# Interface replacements in a minibinder against an Acetobacteraceae outer membrane protein

The target is an outer membrane protein from Acetobacteraceae, possibly a single domain of it, and the binder has 72 residues.

Target sequence: MENRTYLVFFDWDKSTLTDRARAIVAVAAQASTNTQTTRIEVNGYTDNSASHPGPQGEHYNQELSLRRAQTIKAELVRDGVPGPAIDIHGFGDANPLVPTGPNTREAQNRRVEIILH

Starting design: QDADYYEDAAQRRKLFREMVRAKRKLRGEAAEKGDPLVRSAFIFAQVYENGQLPEMVSVEVLRELLAVLKAQ

This is the structural model for those sequences.
């Protein structure tokens, strides 16, 4: 059976949830209850822009991406999803959803992918 | 700006429906270890199938992703 994927987007340099983001997370939580979901993957990402070029910017984006994933996990737990079912990852600016040139702010890449397995 | 957004929304929904249709014609192999753009197109199609309409993606990007799916 094909996995179900949900996308939550973030403002530049933020890991806070908007009302729309919380609504999407609630939909994902409900779907996990309504299907035969055994594991939820929560993958955080950034766009490839940074305040510091080089390794410092890469480390910052990695940390930010993980913080975004942690925020989503916390919201899923608040919505009733068991924490042990949720695996989080931060990928920094890897795997852009929308290809861009370097050092580019791209809203579609500032995201968390919630994947129900 | 606001008027463009409304017009883009209708076009985006049409493109998403076409992407879902194109994705459904492909075998799962195309998404597993394929081109990163194919993976992105599958994700956008899957998200639309789940009832979400991503609002921040441009019509131009969606047309590119649809073309990538159709070339498979």
């Amino acid at each position: 059976m094909e996995n179900r994927t949900y996308l939550v987007f973030f403002d530049w340099d933020k890991s806070t949830l908007t009302d729309r983001a919380r609504a999407i997370v609630a939909v994902a939580a409900q779907a996990s209850t309504n299907t035969q979901t055994t594991r939820i993957e929560v993958n955080g990402y950034t766009d490839n822009s940074a305040s510091h070029p080089g390794p410092q910017g890469e480390h910052y984006n990695q940390e930010l991406s993980l913080r975004r994933a942690q925020t989503i996990k916390a919201e899923l737990v608040r919505d009733g999803v068991p924490g042990p079912a949720i695996d989080i990852h931060g990928f920094g600016d890897a795997n852009p959803l929308v290809p861009t040139g370097p050092n580019t702010r791209e809203a579609q890449n500032r995201r968390v992918e919630i994947i129900l397995h | 700006q606001d008027a463009d957004y409304y017009e883009d929304a209708a076009q985006r929904r049409k493109l998403f429906r076409e992407m879902v249709r194109a994705k459904r014609k492909l075998r799962g192999e195309a998404a597993e270890k394929g081109d990163p753009l194919v993976r992105s197109a599958f994700i956008f199609a899957q998200v639309y199938e789940n009832g979400q309409l991503p609002e921040m993606v441009s019509v131009e990007v969606l047309r590119e992703l649809l073309a990538v799916l159709k070339a498979q």

Binder helix 3 supplies most of the starting interface. Its L37, S40 and F44 lie against the target loop from L97 to P99, V47 rests on target strand residues T5 and L7, and I43 spans strand and loop. Binder N50 and Q52 hydrogen bond to that strand's backbone. Binder K23 and E55 form salt bridges with target E2 and R20 respectively, and V61 in helix 4 meets target V98.

All structures and binding outcomes here are computed, and none is measured. Each variant is compared with the parent sequence, the best design so far, and only replacements from an improved variant carry forward.

## 1. F44Y, Q46F, M56G

In the parent sequence, F44 rests on target L97 and V98, Q46 hydrogen bonds to target E2 and T5, and loop residue M56 touches target A107. The predicted effect on binding is negative. The variant cannot be placed reliably, so no contacts explain the loss.

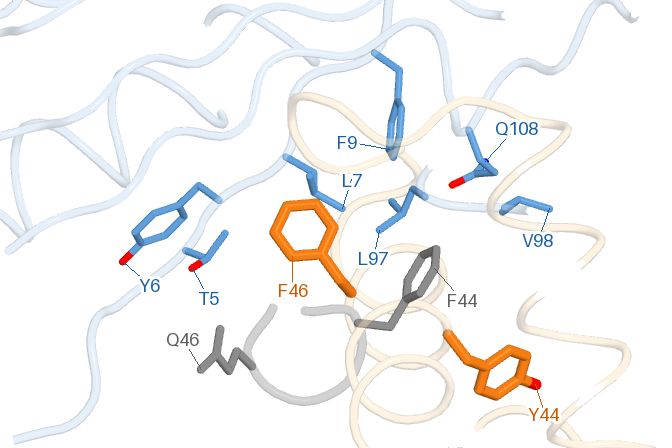
F44Y and Q46F overlaid on the parent pose near target L7, L97 and V98, with old side chains gray, new ones orange and target residues blue. In every panel, a dashed line is a polar contact in that particular model; the discussion ignores those that don't recur across predictions.

## 2. K23Y, L37H, R39T

K23 in helix 1 pairs with target E2, L37 covers target P99, and R39 pairs with target E113 while sitting near the like-charged R111. With these replacements, modelled binding comes out weaker than for the parent sequence. No dependable pose emerges. Giving up the salt bridges may contribute, though no replacement is tested alone.

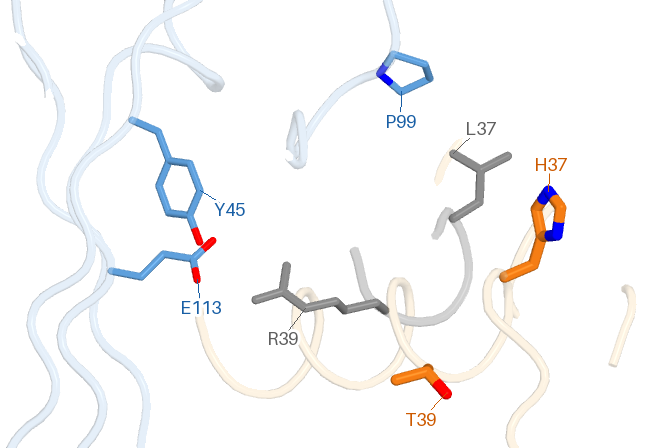
R39T and L37H overlaid on the parent pose near target Y45, P99 and E113.

## 3. L65R

L65, in helix 4, has no lasting contact with the target. The computed verdict is that L65R stabilizes binding, and this variant becomes the parent sequence.

R65 hydrogen bonds to the backbone of target L97. Arginine is long and can donate to a backbone carbonyl, which leucine cannot, and this plausibly explains the gain. Elsewhere, binder D2 pairs with target R110 while approaching the like-charged D11, and binder F44 trades target V98 for L7.

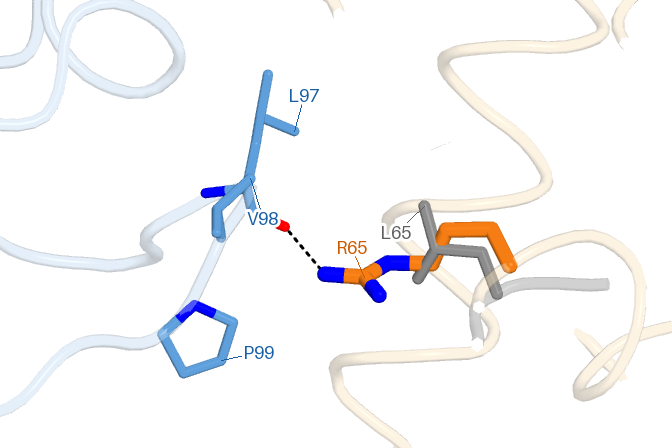
L65R beside target L97, V98 and P99.

## 4. F44V, Q46F, V61Q

F44 now lies on target L7 and L97, Q46 bonds to target E2 and T5, and V61 contacts target V98 and Q108. As I read the prediction, this is a large loss for binding. The binder's placement is uncertain. Shrinking one hydrophobic side chain and making another polar may loosen the packing, but Q46F could matter as much.

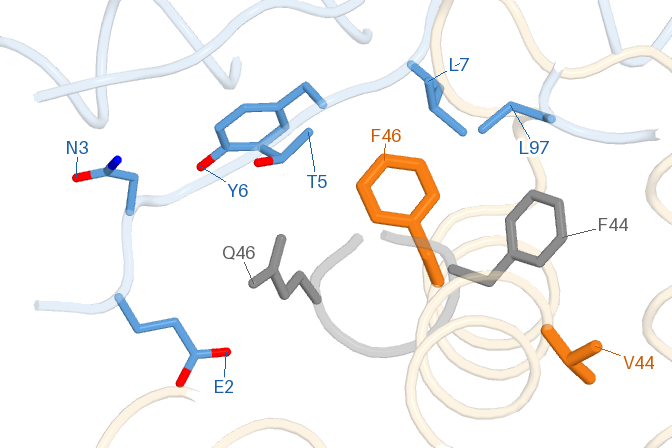
F44V and Q46F overlaid on the parent pose near target E2, T5, L7 and L97.

## 5. V61M

V61 holds a compact, branched side chain against target V98 and Q108. With methionine there, the binder is predicted to be far looser than the parent sequence. There is no trustworthy structure to inspect. Since both residues are hydrophobic, shape probably matters at this site.

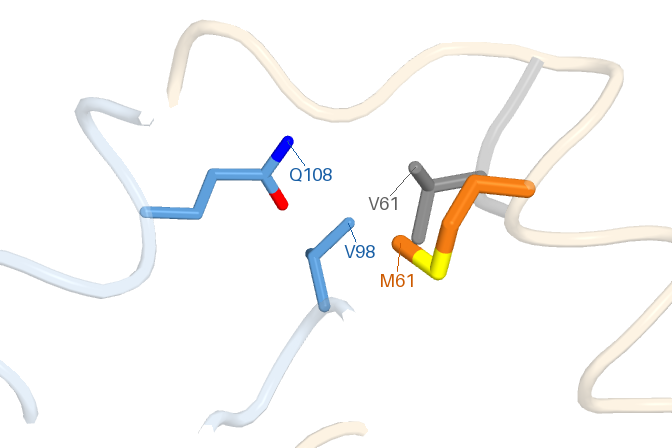
V61M beside target V98 and Q108.

## 6. K23Y, S40A, R65V

K23 forms the salt bridge with target E2, while S40 and R65 hydrogen bond to the backbone of target L97. The modelled effect on binding is strongly negative. The pose is unresolved, but none of the new side chains can reproduce the old interaction, a plausible joint cause.

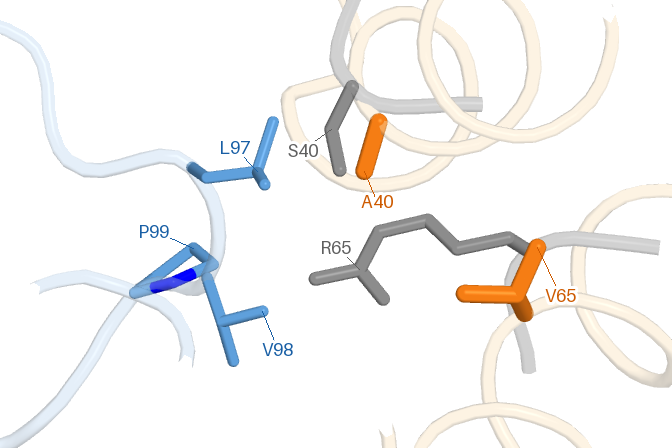
S40A and R65V beside target L97, V98 and P99.

## 7. I43Y, Q46Y, R65F

I43 sits against target L7 and L97, Q46 bonds to target E2 and T5, and R65 reaches the target L97 backbone. With aromatics at these positions, predicted binding comes out much weaker. No reliable complex results. Crowding along helix 3 and the loss of arginine's hydrogen bond are both candidates.

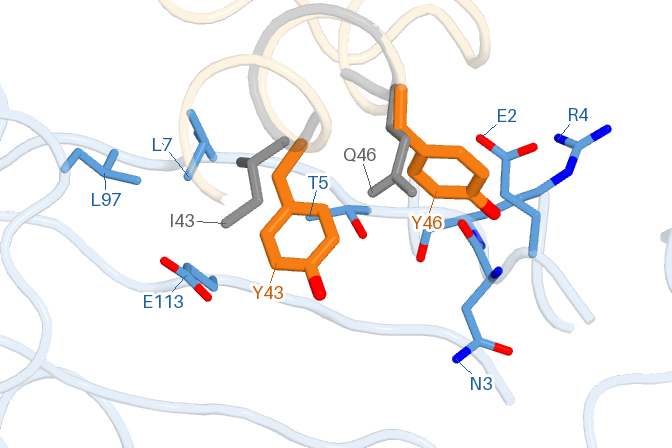
I43Y and Q46Y overlaid on the parent pose near target E2, T5, L7 and L97.

## 8. L53G

L53, in the loop after helix 3, only grazes target R20. The computed verdict is that L53G strongly destabilizes binding.

G53 makes no persistent contact. Binder P54 leaves target F9, and binder V57 takes over from V61 against target Q108. Glycine allows a backbone far more freedom, so leucine may help shape the loop that positions its neighbours.

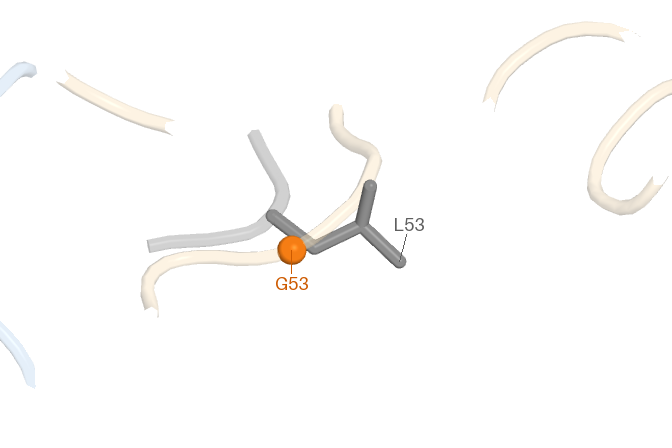
L53G, with no target residue close enough to be drawn.

## 9. M56F, V61R, R65L

In the parent sequence, M56 rests on target F9, V61 on target V98 and Q108, and R65 bonds to target L97. I read the prediction as a loss for binding.

F56 touches target F9 and A107, R61 keeps only target V98, and L65 loses the backbone bond. The pairing of binder D2 with target R110 also goes, as does a backbone bond from binder S58 to target Q108. The lost polar contacts may outweigh the added packing.

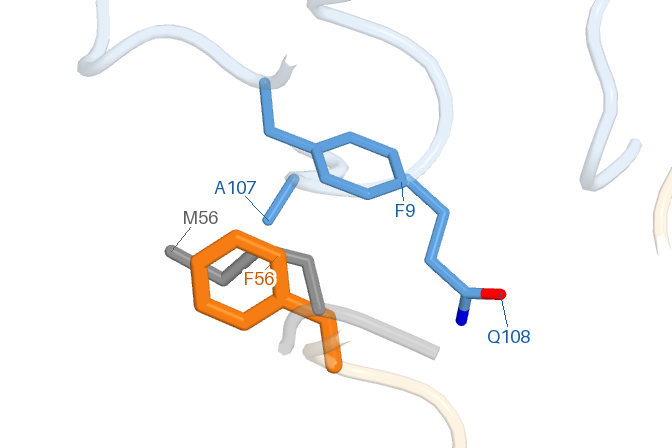
M56F beside target F9, A107 and Q108.

## 10. F44Y

F44 lays its ring on target L7 and L97. With tyrosine there, the binder is expected to be tighter, and this variant becomes the parent sequence.

Y44 stays on target L97 and hydrogen bonds to Q108. Binder E55 and V57 also gain contacts with target Q108, while binder D2 leaves target R110 and D11, and binder M56 leaves target F9. Tyrosine seems suited to this border between hydrophobic and polar surface. Its presence in variant 1 suggests that the loss there comes from the accompanying replacements or the different parent sequence.

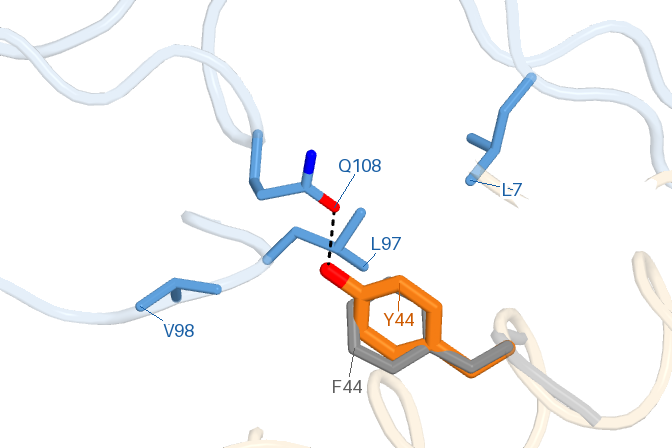
F44Y among target L7, L97, V98 and Q108.

## 11. Q46W

Q46 now hydrogen bonds only to target T5. The predicted effect of Q46W on binding is strongly negative. W46 loses that bond and leans on target N3. A bulky ring is probably a poor match for the polar residues near the target's N-terminus.

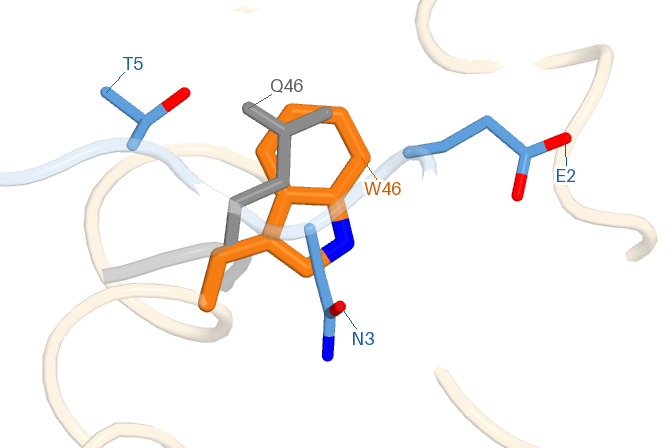
Q46W beside target E2, N3 and T5.

## 12. I43L, Q46W, V61M

I43 contacts target L7 and L97, Q46 bonds to target T5, and V61 touches target V98. With these replacements, computed binding comes out far weaker, and the binder has no well-defined position. Q46W and V61M are each costly alone, so the result says little about I43L.

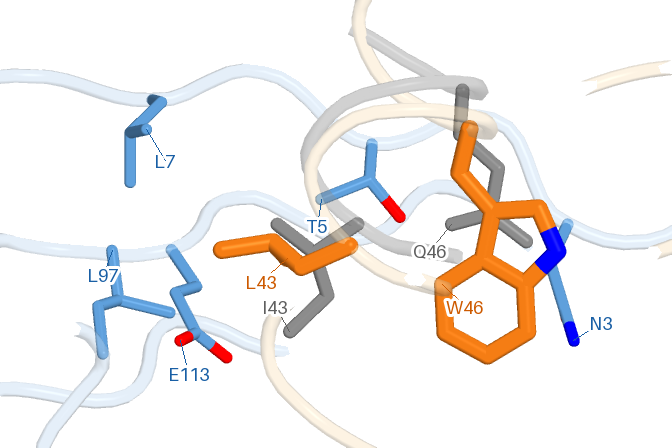
I43L and Q46W near target N3, T5, L7 and L97.

## 13. Q46G, V47H, Q52L

Q46 bonds to target T5, and V47 covers target T5, Y6 and L7. Loop residue Q52 bonds to the target L7 backbone and touches I24. The modelled verdict is strong destabilization of binding. No credible pose is available, but removing hydrogen bonding groups and putting a polar ring in valine's place could undo the hold on the strand.

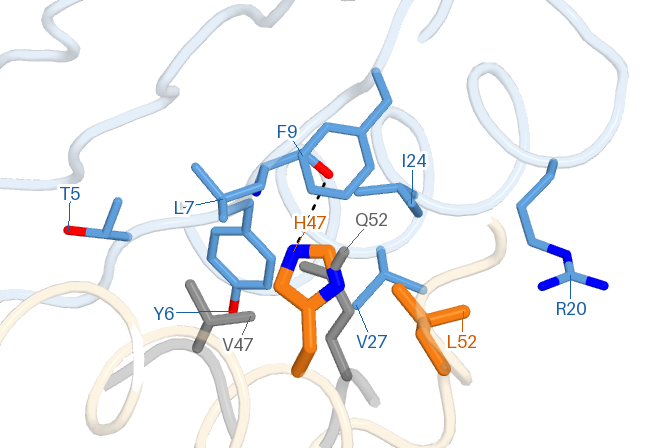
V47H and Q52L near target T5, Y6, L7 and I24.

## 14. I43V, E55R, R65L

I43 spans target L7 and L97, and R65 bonds to target L97. Loop residue E55 pairs with target R20, rests on F9 and makes a backbone bond to Q108. To my eye, the prediction is a loss for binding.

V43 keeps the same partners. R55 puts a positive charge beside target R20 and loses the other contacts, and L65 no longer holds the target loop, although binder M56 gains target A107. Repulsion and missing hydrogen bonds are the likely costs.

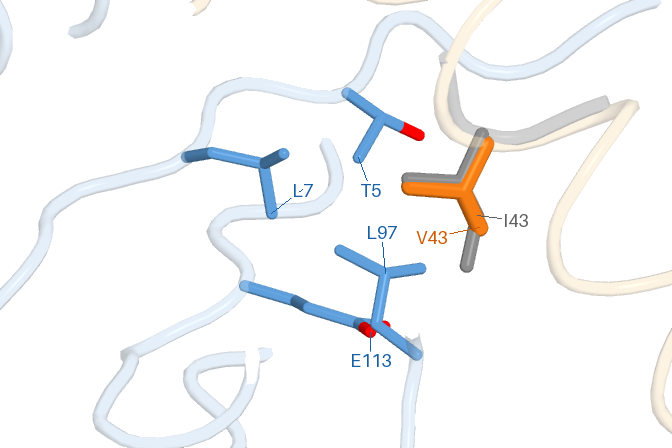
I43V among target T5, L7, L97 and E113.

## 15. D2N, Q46K, M56N

D2, in helix 1, now has no stable target contact, Q46 bonds to target T5, and M56 just brushes target Q108. The binder is predicted to be tighter, and all three replacements enter the parent sequence.

N2 remains free of the target and N56 still only skims it. K46 lies against target E2, and binder N50 loses target Y6. A positive charge near E2 may help, particularly with binder E49 close to that same acid. However, no salt bridge appears for K46, and no single replacement can be credited.

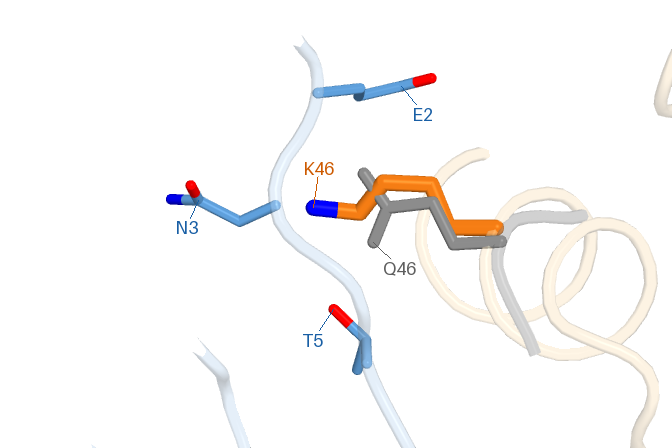
Q46K beside target E2, N3 and T5.

## 16. Q11E, S40A, V47A

Q11, in helix 1, makes no regular contact. S40 touches target L97 and bonds to its backbone, and V47 covers target T5, Y6 and L7. The computed effect on binding is strongly negative.

E11 stays unengaged, A40 keeps the packing without the bond, and A47 reaches only target L7. Binder I43, Y44 and K46 pick up contacts, but these apparently cannot make up for the missing hydroxyl and thinner coverage of the strand.

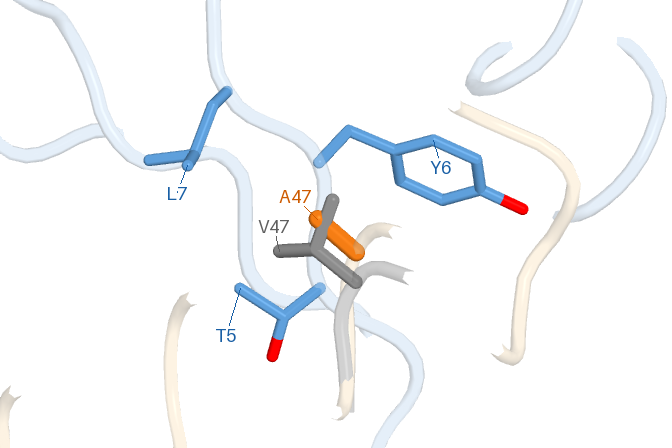
V47A beside target T5, Y6 and L7.

## 17. K46W

K46 lies against target E2. I read K46W as a large predicted loss for binding. W46 again settles on target N3, while target Y6 loses binder V47 and gains binder N50. As in variant 11, the large ring seems ill suited to this polar edge.

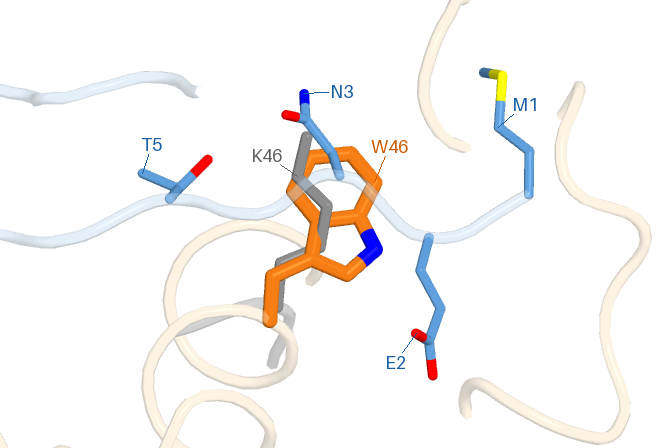
K46W beside target M1, E2, N3 and T5.

## The final design and what the target favors

The best design is variant 15, carrying D2N, F44Y, Q46K, M56N and L65R. It is predicted to bind far better than the starting design, and its interface is modelled with confidence.

Final sequence: QNADYYEDAAQRRKLFREMVRAKRKLRGEAAEKGDPLVRSAFIYAKVYENGQLPENVSVEVLRERLAVLKAQ

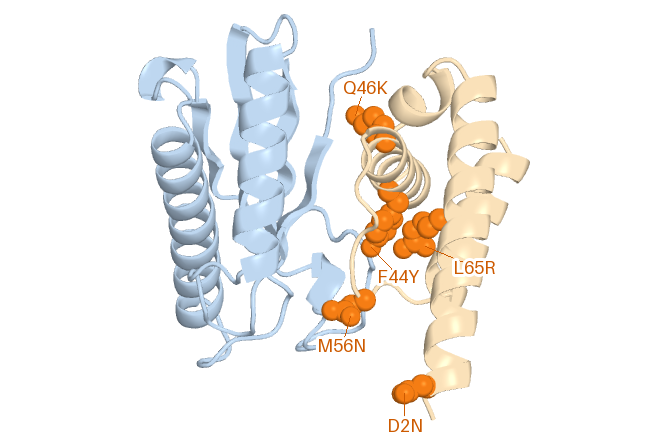
The final complex, with the target pale blue, the binder pale orange and side chains that differ from the start as orange spheres.

The predictions favor compact hydrophobic side chains at the centre: binder I43 across target L7 and L97, V47 on the target strand, and V61 against target V98. Around them, they favor polar side chains that reach the target backbone, with binder S40 and R65 bonding to target L97, and binder N50 and Q52 to the strand. The clearest single gains come from arginine at 65 and tyrosine at 44, each adding a hydrogen bond beside the hydrophobic patch. At the edges, the favored design matches charges, with binder K23 and K46 near target E2 and binder E55 opposite target R20.

The predictions strongly disfavor tryptophan at binder position 46, methionine at 61 and glycine at 53. On the less direct evidence of combined replacements, they also disfavor other aromatics at 46, a positive charge at 55, and trimming 40 and 47 to alanine.